The target is the SCP2 sterol-binding domain-containing protein from Candidatus Binatus sp.

Target sequence: MTAIADMPVRLADGSTSGLASIVQQFLEQQLADSASRRRRAGRLHGRLGLTATDYRASVTVDFRGDQIAVCDGSAEPLDASIAGTYRSLTELLQGRSNPLIEHLRGRLKVTSRLRNLFLPLRVHRLMKLARDGAR

Starting nanobody (VHH) binder, numbered sequentially along the chain: QVQLQESGGGLVQAGGSLRLSCAASGSLSSNDLLGWYRQAPGKQRELLASILGGSLIGYADSVKDRFTISRDNAKNTVYLQINSLKPEDTAVYYCNSRKDDDDGGTETYWGQGTQVTVSS

The two are predicted to dock like this:
């Protein structure tokens, strides 16, 4: 029995920003009560940058398969990034918006490496599943 | 099931342009990753460009400034505009579809390819 049954979400050492703490707490809460959500999170690999443009703050969410690490700043190399206002990012983290649609609408700026283009969609699906499957 | 058919290849002079098309026979969803690859004789197949959800696009560094991928959902077709062609772009060009689902599975479909030949 390995990390698939337990998906820790950890703040990296020295990460003290409010954005990093909020992201870590959201992900921890979303994964805590469902083995299915933890298994889906375990299939994600790559570094996702999140930038709150109105606060000029960035964090990196590093999906490692056996754990998720959240750190301040942009920890290059990124597989994908999502930039927008703090409110737009929190709506995304709540599973209330699709980053590809919001990118098309100009509310979010989404980029992704060619070899990991699914990452923003898979993260969205994870956040949406957590919201819809809270029961 | 998706079947993919490329067209639009041919012989072109260096510096010229072509527009490749990839028509799908089945339904393409907005969640399908559509891509273009090429393979020159004696070389490995190379990923050139992909598009997801009609808005998220990635390019290989080798073609980033010369190639443009796009999708027409009404025609169930993906395109690759290839500009400023060089003899080194001579290859068979393939369309590819990858379906990703909530269970982490992916299904991959390939077209038959279309030949692009660039003369000096």
């Amino acid at each position: 029995m390995t990390a698939i049954a337990d998906m820790p979400v950890r703040l990296a050492d020295g990460s003290t920003s409010g954005l990093a703490s909020i992201v870590q707490q959201f992900l921890e809460q979303q994964l805590a009560d469902s083995a299915s959500r933890r298994r889906r999170a375990g299939r994600l690999h790559g570094r996702l940058g999140l930038t709150a443009t109105d606060y000029r703050a960035s964090v990196t969410v590093d999906f490692r398969g056996d754990q998720i690490a959240v750190c301040d700043g942009s920890a290059e190399p990124l597989d994908a990034s999502i930039a927008g206002t703090y409110r737009s990012l929190t709506e995304l983290l709540q599973g209330r918006s699709n980053p590809l649609i919001e990118h098309l609408r100009g509310r979010l700026k989404v980029t992704s490496r060619l070899r990991n283009l699914f990452l923003p969609l898979r993260v969205h699906r994870l956040m949406k599943l957590a919201r819809d499957g809270a029961r | 099931q998706v079947q993919l058919q490329e067209s639009g290849g041919g012989l072109v002079q260096a510096g010229g342009s072509l527009r490749l098309s990839c028509a799908a026979s089945g339904s393409l969803s907005s969640n399908d990753l559509l891509g273009w690859y090429r393979q020159a004789p004696g070389k490995q197949r190379e990923l050139l460009a992909s598009i997801l959800g009609g808005s998220l696009i990635g390019y290989a560094d080798s073609v980033k400034d010369r190639f443009t991928i796009s999708r027409d959902n009404a025609k169930n077709t993906v395109y690759l505009q290839i500009n400023s062609l060089k003899p080194e772009d001579t290859a068979v060009y393939y369309c590819n579809s990858r379906k990703d689902d909530d269970d982490g599975g992916t299904e991959t479909y390939w077209g038959q390819g279309t030949q692009v030949t660039v003369s000096s």

All structures and outcomes here are computed predictions, not measurements.

Does L56F strengthen the binder's predicted binding to the target?

Result: No, predicted binding is much weaker, so the starting design remains the baseline. In CDR2, the binder's L56 nestles against target L100, V110, T111, S112, L117 and P120. With phenylalanine, no reliable complex emerges. The ring is hydrophobic too, but probably too bulky and rigid for this site.

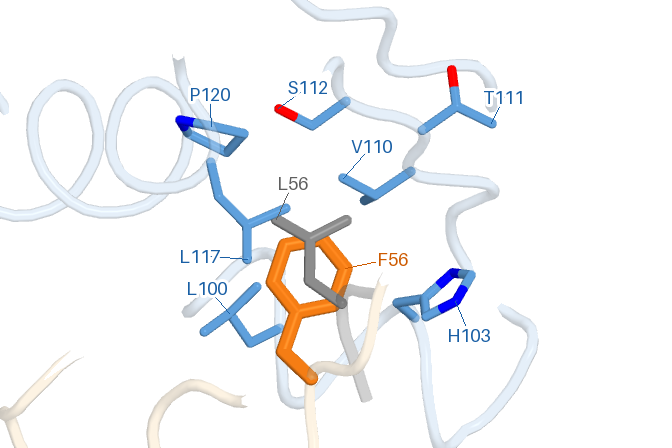
L56F is shown near target L100, V110 and L117, with the old side chain gray, the new one orange and target residues blue. Only one of the repeated predictions is pictured each time, with dashes for its possible hydrogen bonds; the discussion ignores those that don't recur across predictions.

Is the S50E mutant predicted to be a better, worse or equivalent binder?

Result: Worse, and the baseline stands. The binder's S50, in CDR2, only grazes target L114 and L117, yet the mutant cannot be placed with confidence. Glutamate likely brings a longer, charged side chain against two leucines that cannot compensate for the water it would shed.

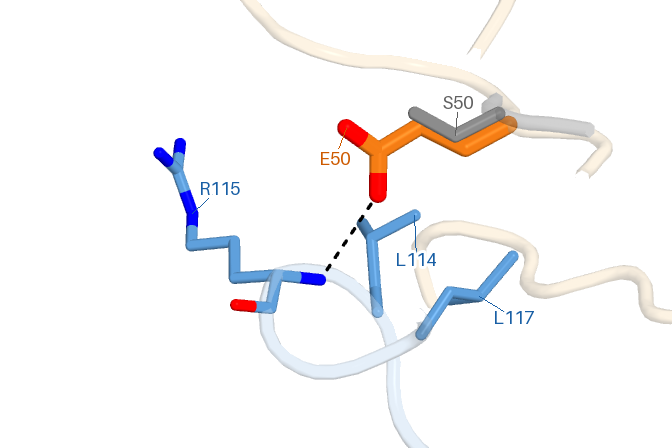
S50E is shown near target L114, R115 and L117.

Is predicted binding better after G58A+D102L, or not?

Result: Better, and this mutant becomes the baseline. In the binder's CDR2, G58 skims target L114 and L117, whereas A58 rests against L114. In CDR3, D102 makes a backbone hydrogen bond to target R40. L102 keeps it, adds another to R43, and lies against R40 and R125, whose long carbon stems can accommodate a nonpolar neighbor. The binder's L52 also gains contact with target L117. Improved packing is a plausible cause, but neither mutation is tested alone.

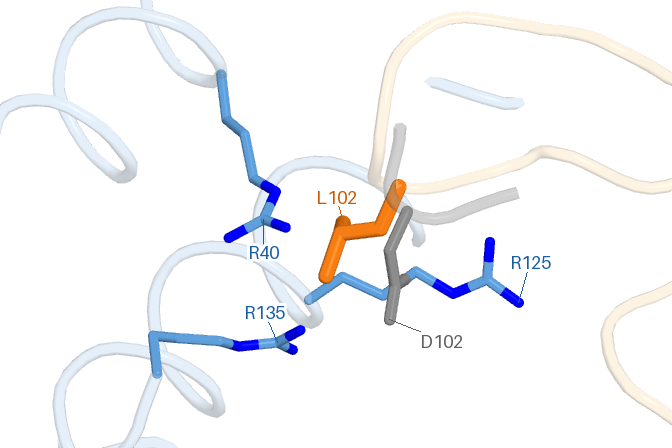
D102L is shown near target R40, R125 and R135.

Does the L102P mutant have enhanced, reduced or unchanged predicted affinity?

Result: Greatly reduced, so the baseline keeps leucine. The binder's L102 contributes backbone hydrogen bonds to target R40 and R43 and packing against R40 and R125. With proline, the binding arrangement becomes uncertain. Proline lacks an amide hydrogen and restricts the backbone, which may keep CDR3 from fitting along these arginines.

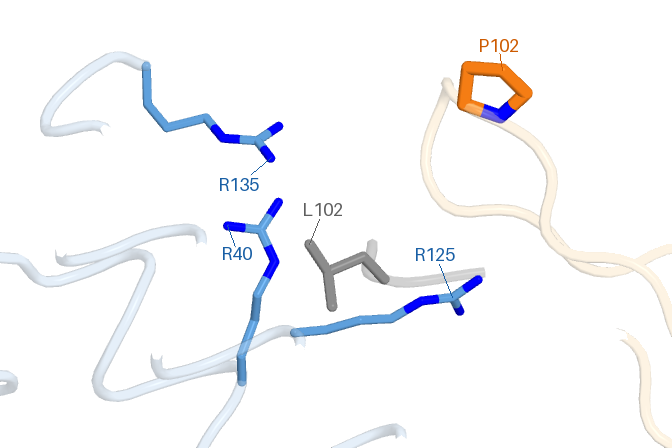
L102P is laid onto the earlier design's pose near target R40, R125 and R135.

Is the G104I mutant expected to bind better than the baseline?

Result: Yes, it is the better predicted binder and becomes the baseline. Position 104 in the binder's CDR3 only brushes target R43, whether it holds glycine or isoleucine, so its own contacts do not explain the gain. The binder's L102 does pick up packing against target R122. Replacing flexible glycine with a branched residue may steady the loop in a useful shape.

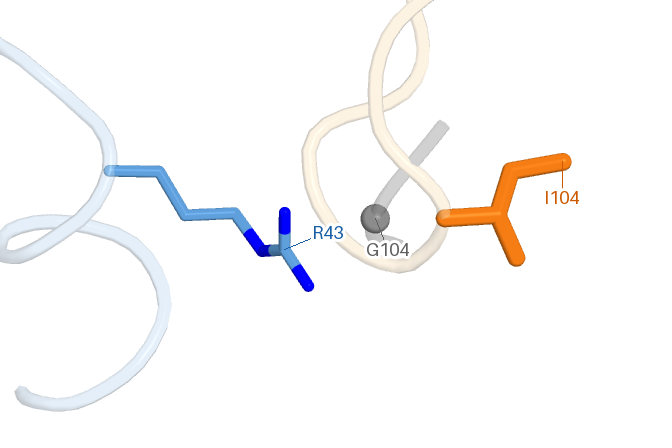
G104I is shown near target R43.

Does L56M+L102M strengthen predicted binding?

Result: No, it weakens it greatly, and the baseline is unchanged. The binder's L56 sits against target L100, V110, T111, S112 and L117, while its L102 lies along R40, R122 and R125 and hydrogen bonds to R43 through the backbone. The double mutant yields no dependable complex. Methionine is unbranched and more flexible, so it may fit less snugly, though either mutation could be responsible.

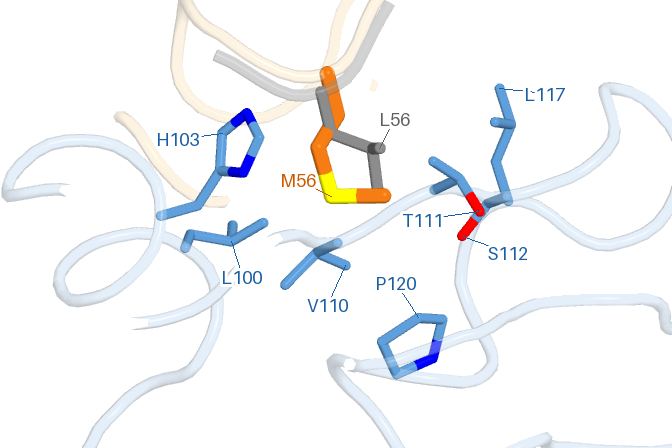
L56M is shown near target L100, V110 and L117.

How does L52E+S55R rate in prediction: better, worse or equivalent?

Result: Far worse, and neither CDR2 mutation is kept. The binder's L52 contacts a hydrophobic patch of target L100, L117, F118 and L121. Its S55 hydrogen bonds to the backbone of target L100, makes a backbone hydrogen bond to H103 and touches L104. The mutant has no convincing placement. Glutamate would bury a charge, and arginine may crowd a site that fits serine, but their effects cannot be separated.

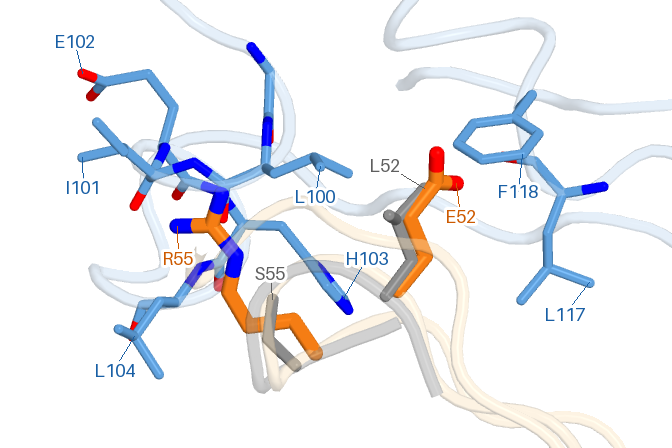
L52E+S55R is laid onto the earlier design's pose near target L100, H103, L104, L117 and F118.

Does predicted binding improve after L56N, or not?

Result: It does not. It is far worse, and L56 stays. The binder's leucine contacts target L100, V110, T111, S112 and L117, whereas asparagine leaves the complex in doubt. Asparagine is similar in size but polar, a poor match for the nonpolar side chains here. Together with L56F, this suggests the site needs both the right shape and hydrophobic character.

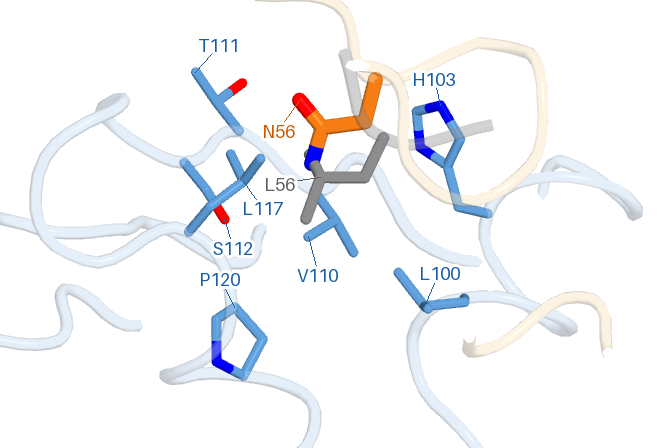
L56N is shown near target L100, V110 and L117.

Is S55K predicted to be affinity-enhancing, affinity-reducing or neutral?

Result: Affinity-reducing, so the baseline keeps serine. The binder's K55 still touches target L104, but loses both hydrogen bonds that S55 makes, to L100 and H103. A short hydroxyl side chain can apparently bond to the target's backbone at close range, as a long lysine cannot. That also fits the earlier mutant carrying S55R.

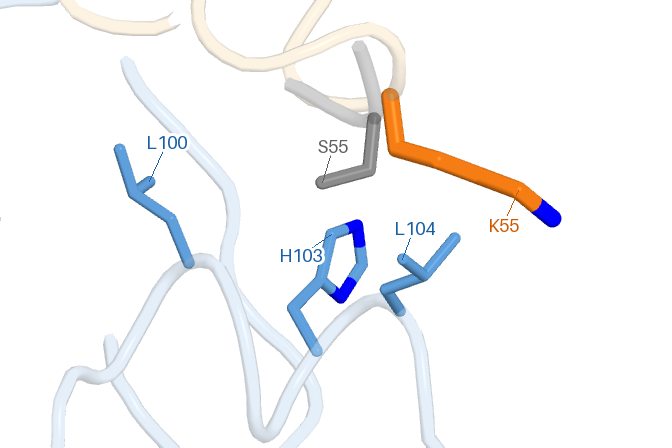
S55K is shown near target L100, H103 and L104.

Would the D100P mutant be a better predicted binder than the baseline?

Result: No, a much poorer one, and it is set aside. In CDR3, the binder's D100 forms salt bridges with target R122 and R125, makes a backbone hydrogen bond to R125, and leans on F118 and R122. With proline, no trustworthy arrangement is found. Both the lost negative charge and the constrained backbone could contribute.

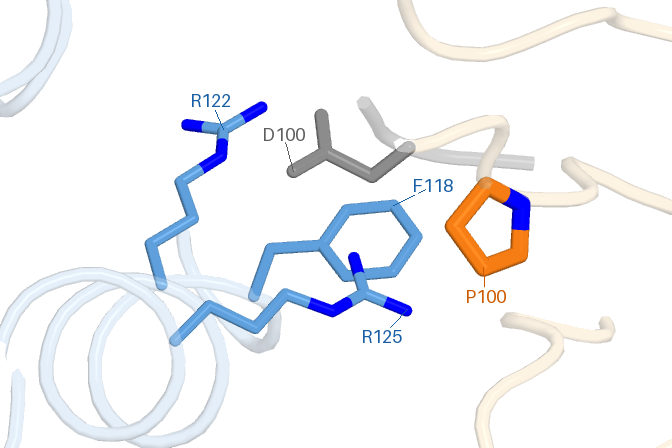
D100P is laid onto the earlier design's pose near target F118, R122 and R125.

Does D100F make predicted binding stronger?

Result: No, it makes it much weaker, and D100 stays. Phenylalanine at this binder position could in principle pack with target F118, but the mutant cannot be reliably positioned. It spares the backbone proline's constraint while still removing the salt bridges to target R122 and R125. The lost charge is the simplest explanation for both mutants, although bulk may matter here too.

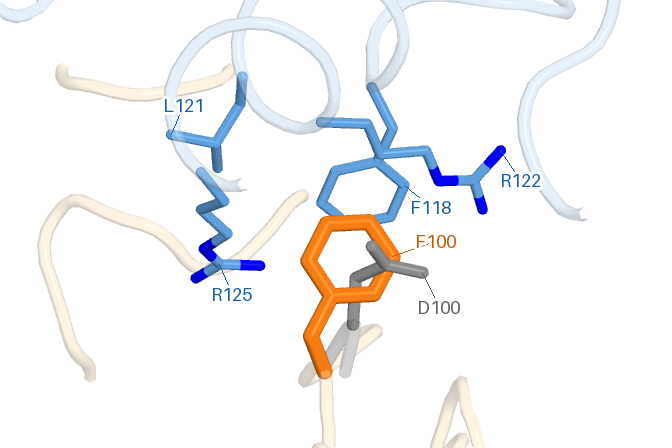
D100F is laid onto the earlier design's pose near target F118, L121, R122 and R125.

Is S50P expected to give a better, worse or equivalent binder?

Result: A far worse binder, leaving the baseline as it is. The binder's S50 has only glancing contact with target L114 and L117, too little to explain why the mutant's placement becomes uncertain. Proline may distort the strand leading into CDR2. As with S50E, a residue that contributes little contact can still be hard to replace.

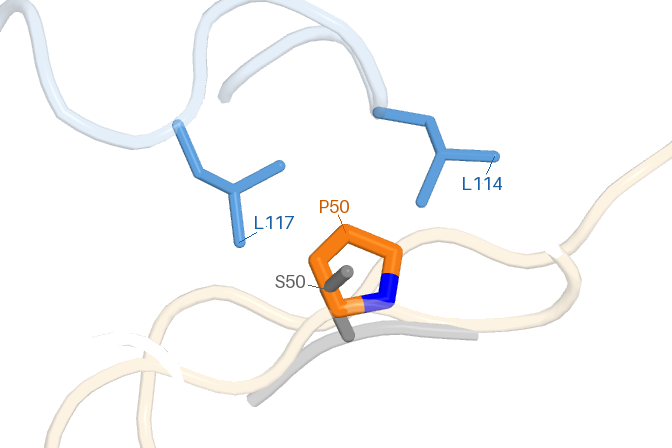
S50P is laid onto the earlier design's pose near target L114 and L117.

Is predicted binding better with L102D+G105P, or not?

Result: It is worse, and neither CDR3 mutation is kept. The binder's D102 forms salt bridges with target R40 and R131, and retains the packing on R40 and R125 and the backbone hydrogen bond to R43. However, it loses leucine's contact with R122. The binder's G105 grazes target R43, while P105 makes no consistent contact. Elsewhere, binder D103 loses its backbone hydrogen bond to R43, and binder A58 gains contact with target L117. New salt bridges do not guarantee a gain, though the cost may lie with either mutation.

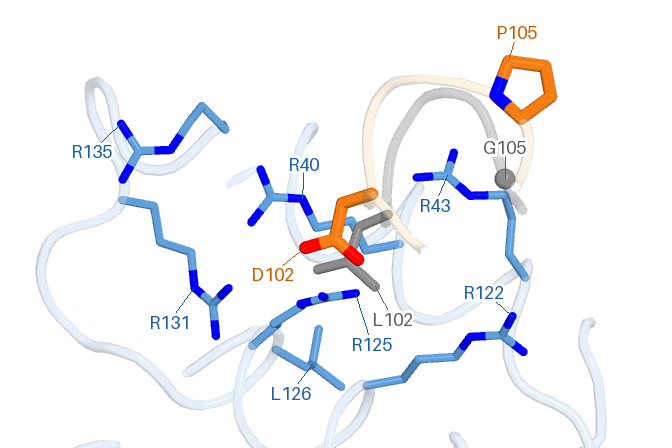
L102D+G105P is shown near target R40, R43, R122, R125 and R131.

Does D100W+L102W enhance predicted affinity, reduce it or leave it alone?

Result: It reduces it sharply, and the baseline holds. The binder's D100 pairs with target R122 and R125, and its L102 lies along those arginines and R40. With two tryptophans, no credible complex appears. Aromatic rings can stack against arginine, but these remove the charge at 100 and may crowd CDR3. The outcome agrees with the other D100 mutants, so it says little about L102W alone.

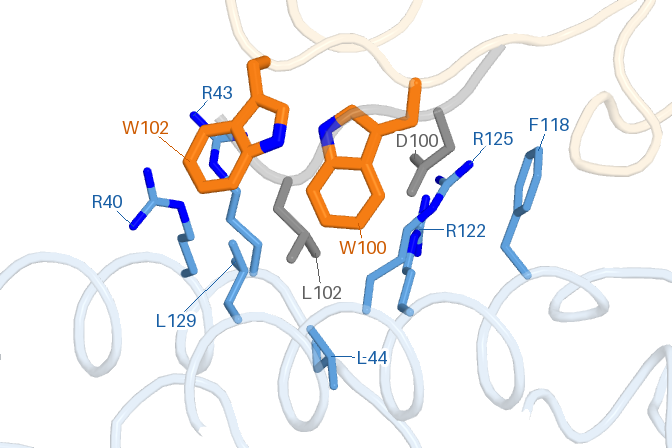
D100W+L102W is laid onto the earlier design's pose near target R40, F118, R122 and R125.

Compared with the baseline, is the L33A mutant the better predicted binder?

Result: Yes, and it becomes the baseline. In CDR1, the binder's L33 contacts target L117 and F118, while A33 reaches only F118. The binder's D103 also loses its backbone hydrogen bond to target R43, so these changes do not account for the improvement. Perhaps the smaller side chain relieves crowding and lets neighboring residues settle against the target.

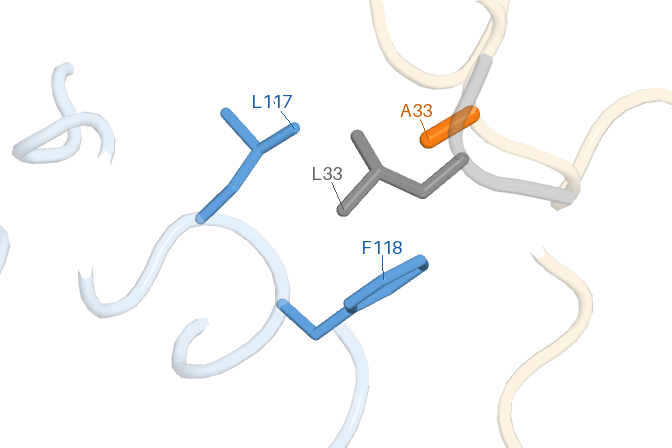
L33A is shown near target L117 and F118.

Does L52F strengthen predicted binding?

Result: No, predicted binding is much weaker, and L52 stays. The binder's F52 touches the same target residues as leucine: L100, L117, F118 and L121. The differences lie elsewhere. Binder S55 loses its backbone hydrogen bond to target H103 and binder L56 loses contact with target L117, although binder D100 gains packing against target R122. The larger ring probably pushes its CDR2 neighbors out of place.

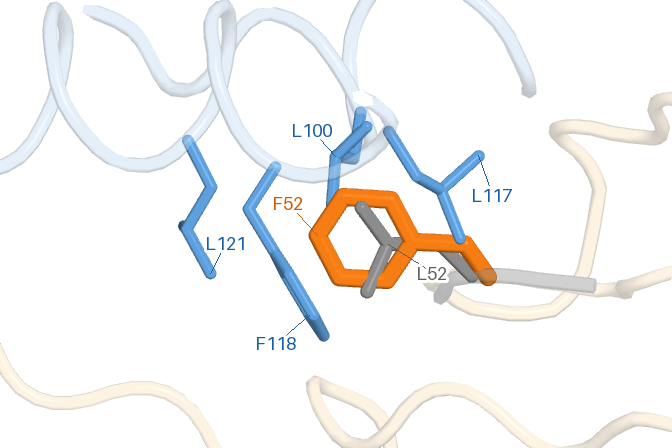
L52F is shown near target L100, L117, F118 and L121.

The best design overall carries L33A+G58A+D102L+G104I. It is predicted to bind far better than the starting nanobody, with a confidently modelled interface.

Final sequence: QVQLQESGGGLVQAGGSLRLSCAASGSLSSNDALGWYRQAPGKQRELLASILGGSLIAYADSVKDRFTISRDNAKNTVYLQINSLKPEDTAVYYCNSRKDDLDIGTETYWGQGTQVTVSS

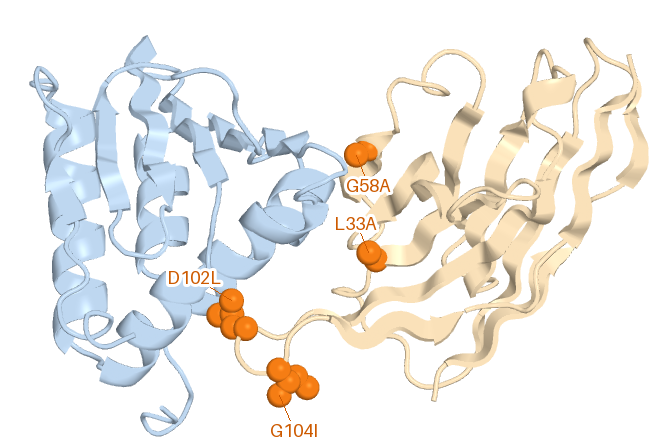
The whole final complex is shown with the target pale blue, the binder pale orange and the side chains that differ from the start as orange spheres.

The predictions favor a binder that covers two kinds of target surface. On the hydrophobic one, around target L100, V110, L114, L117, F118 and L121, they favor leucines at binder positions 52 and 56, with S55 supplying close hydrogen bonds. Small residues suit the surroundings: alanine at 33, serine at 50 and alanine at 58, the last tested only alongside D102L. Binder N31, framework L47 and R98 also touch this surface but are never varied.

On the arginine-rich surface, the predictions favor aspartate at binder position 100 to pair with target R122 and R125. The unvaried binder D103 forms salt bridges with target R40 and R43 in the final design. Between them, the best design places leucine at 102 along the arginine stems, and isoleucine at 104 appears to help indirectly.

The predictions disfavor aromatic rings at binder positions 52, 56 and 100, a polar residue at 56, long charged side chains at 50 and 55, and proline at 50, 100 and 102.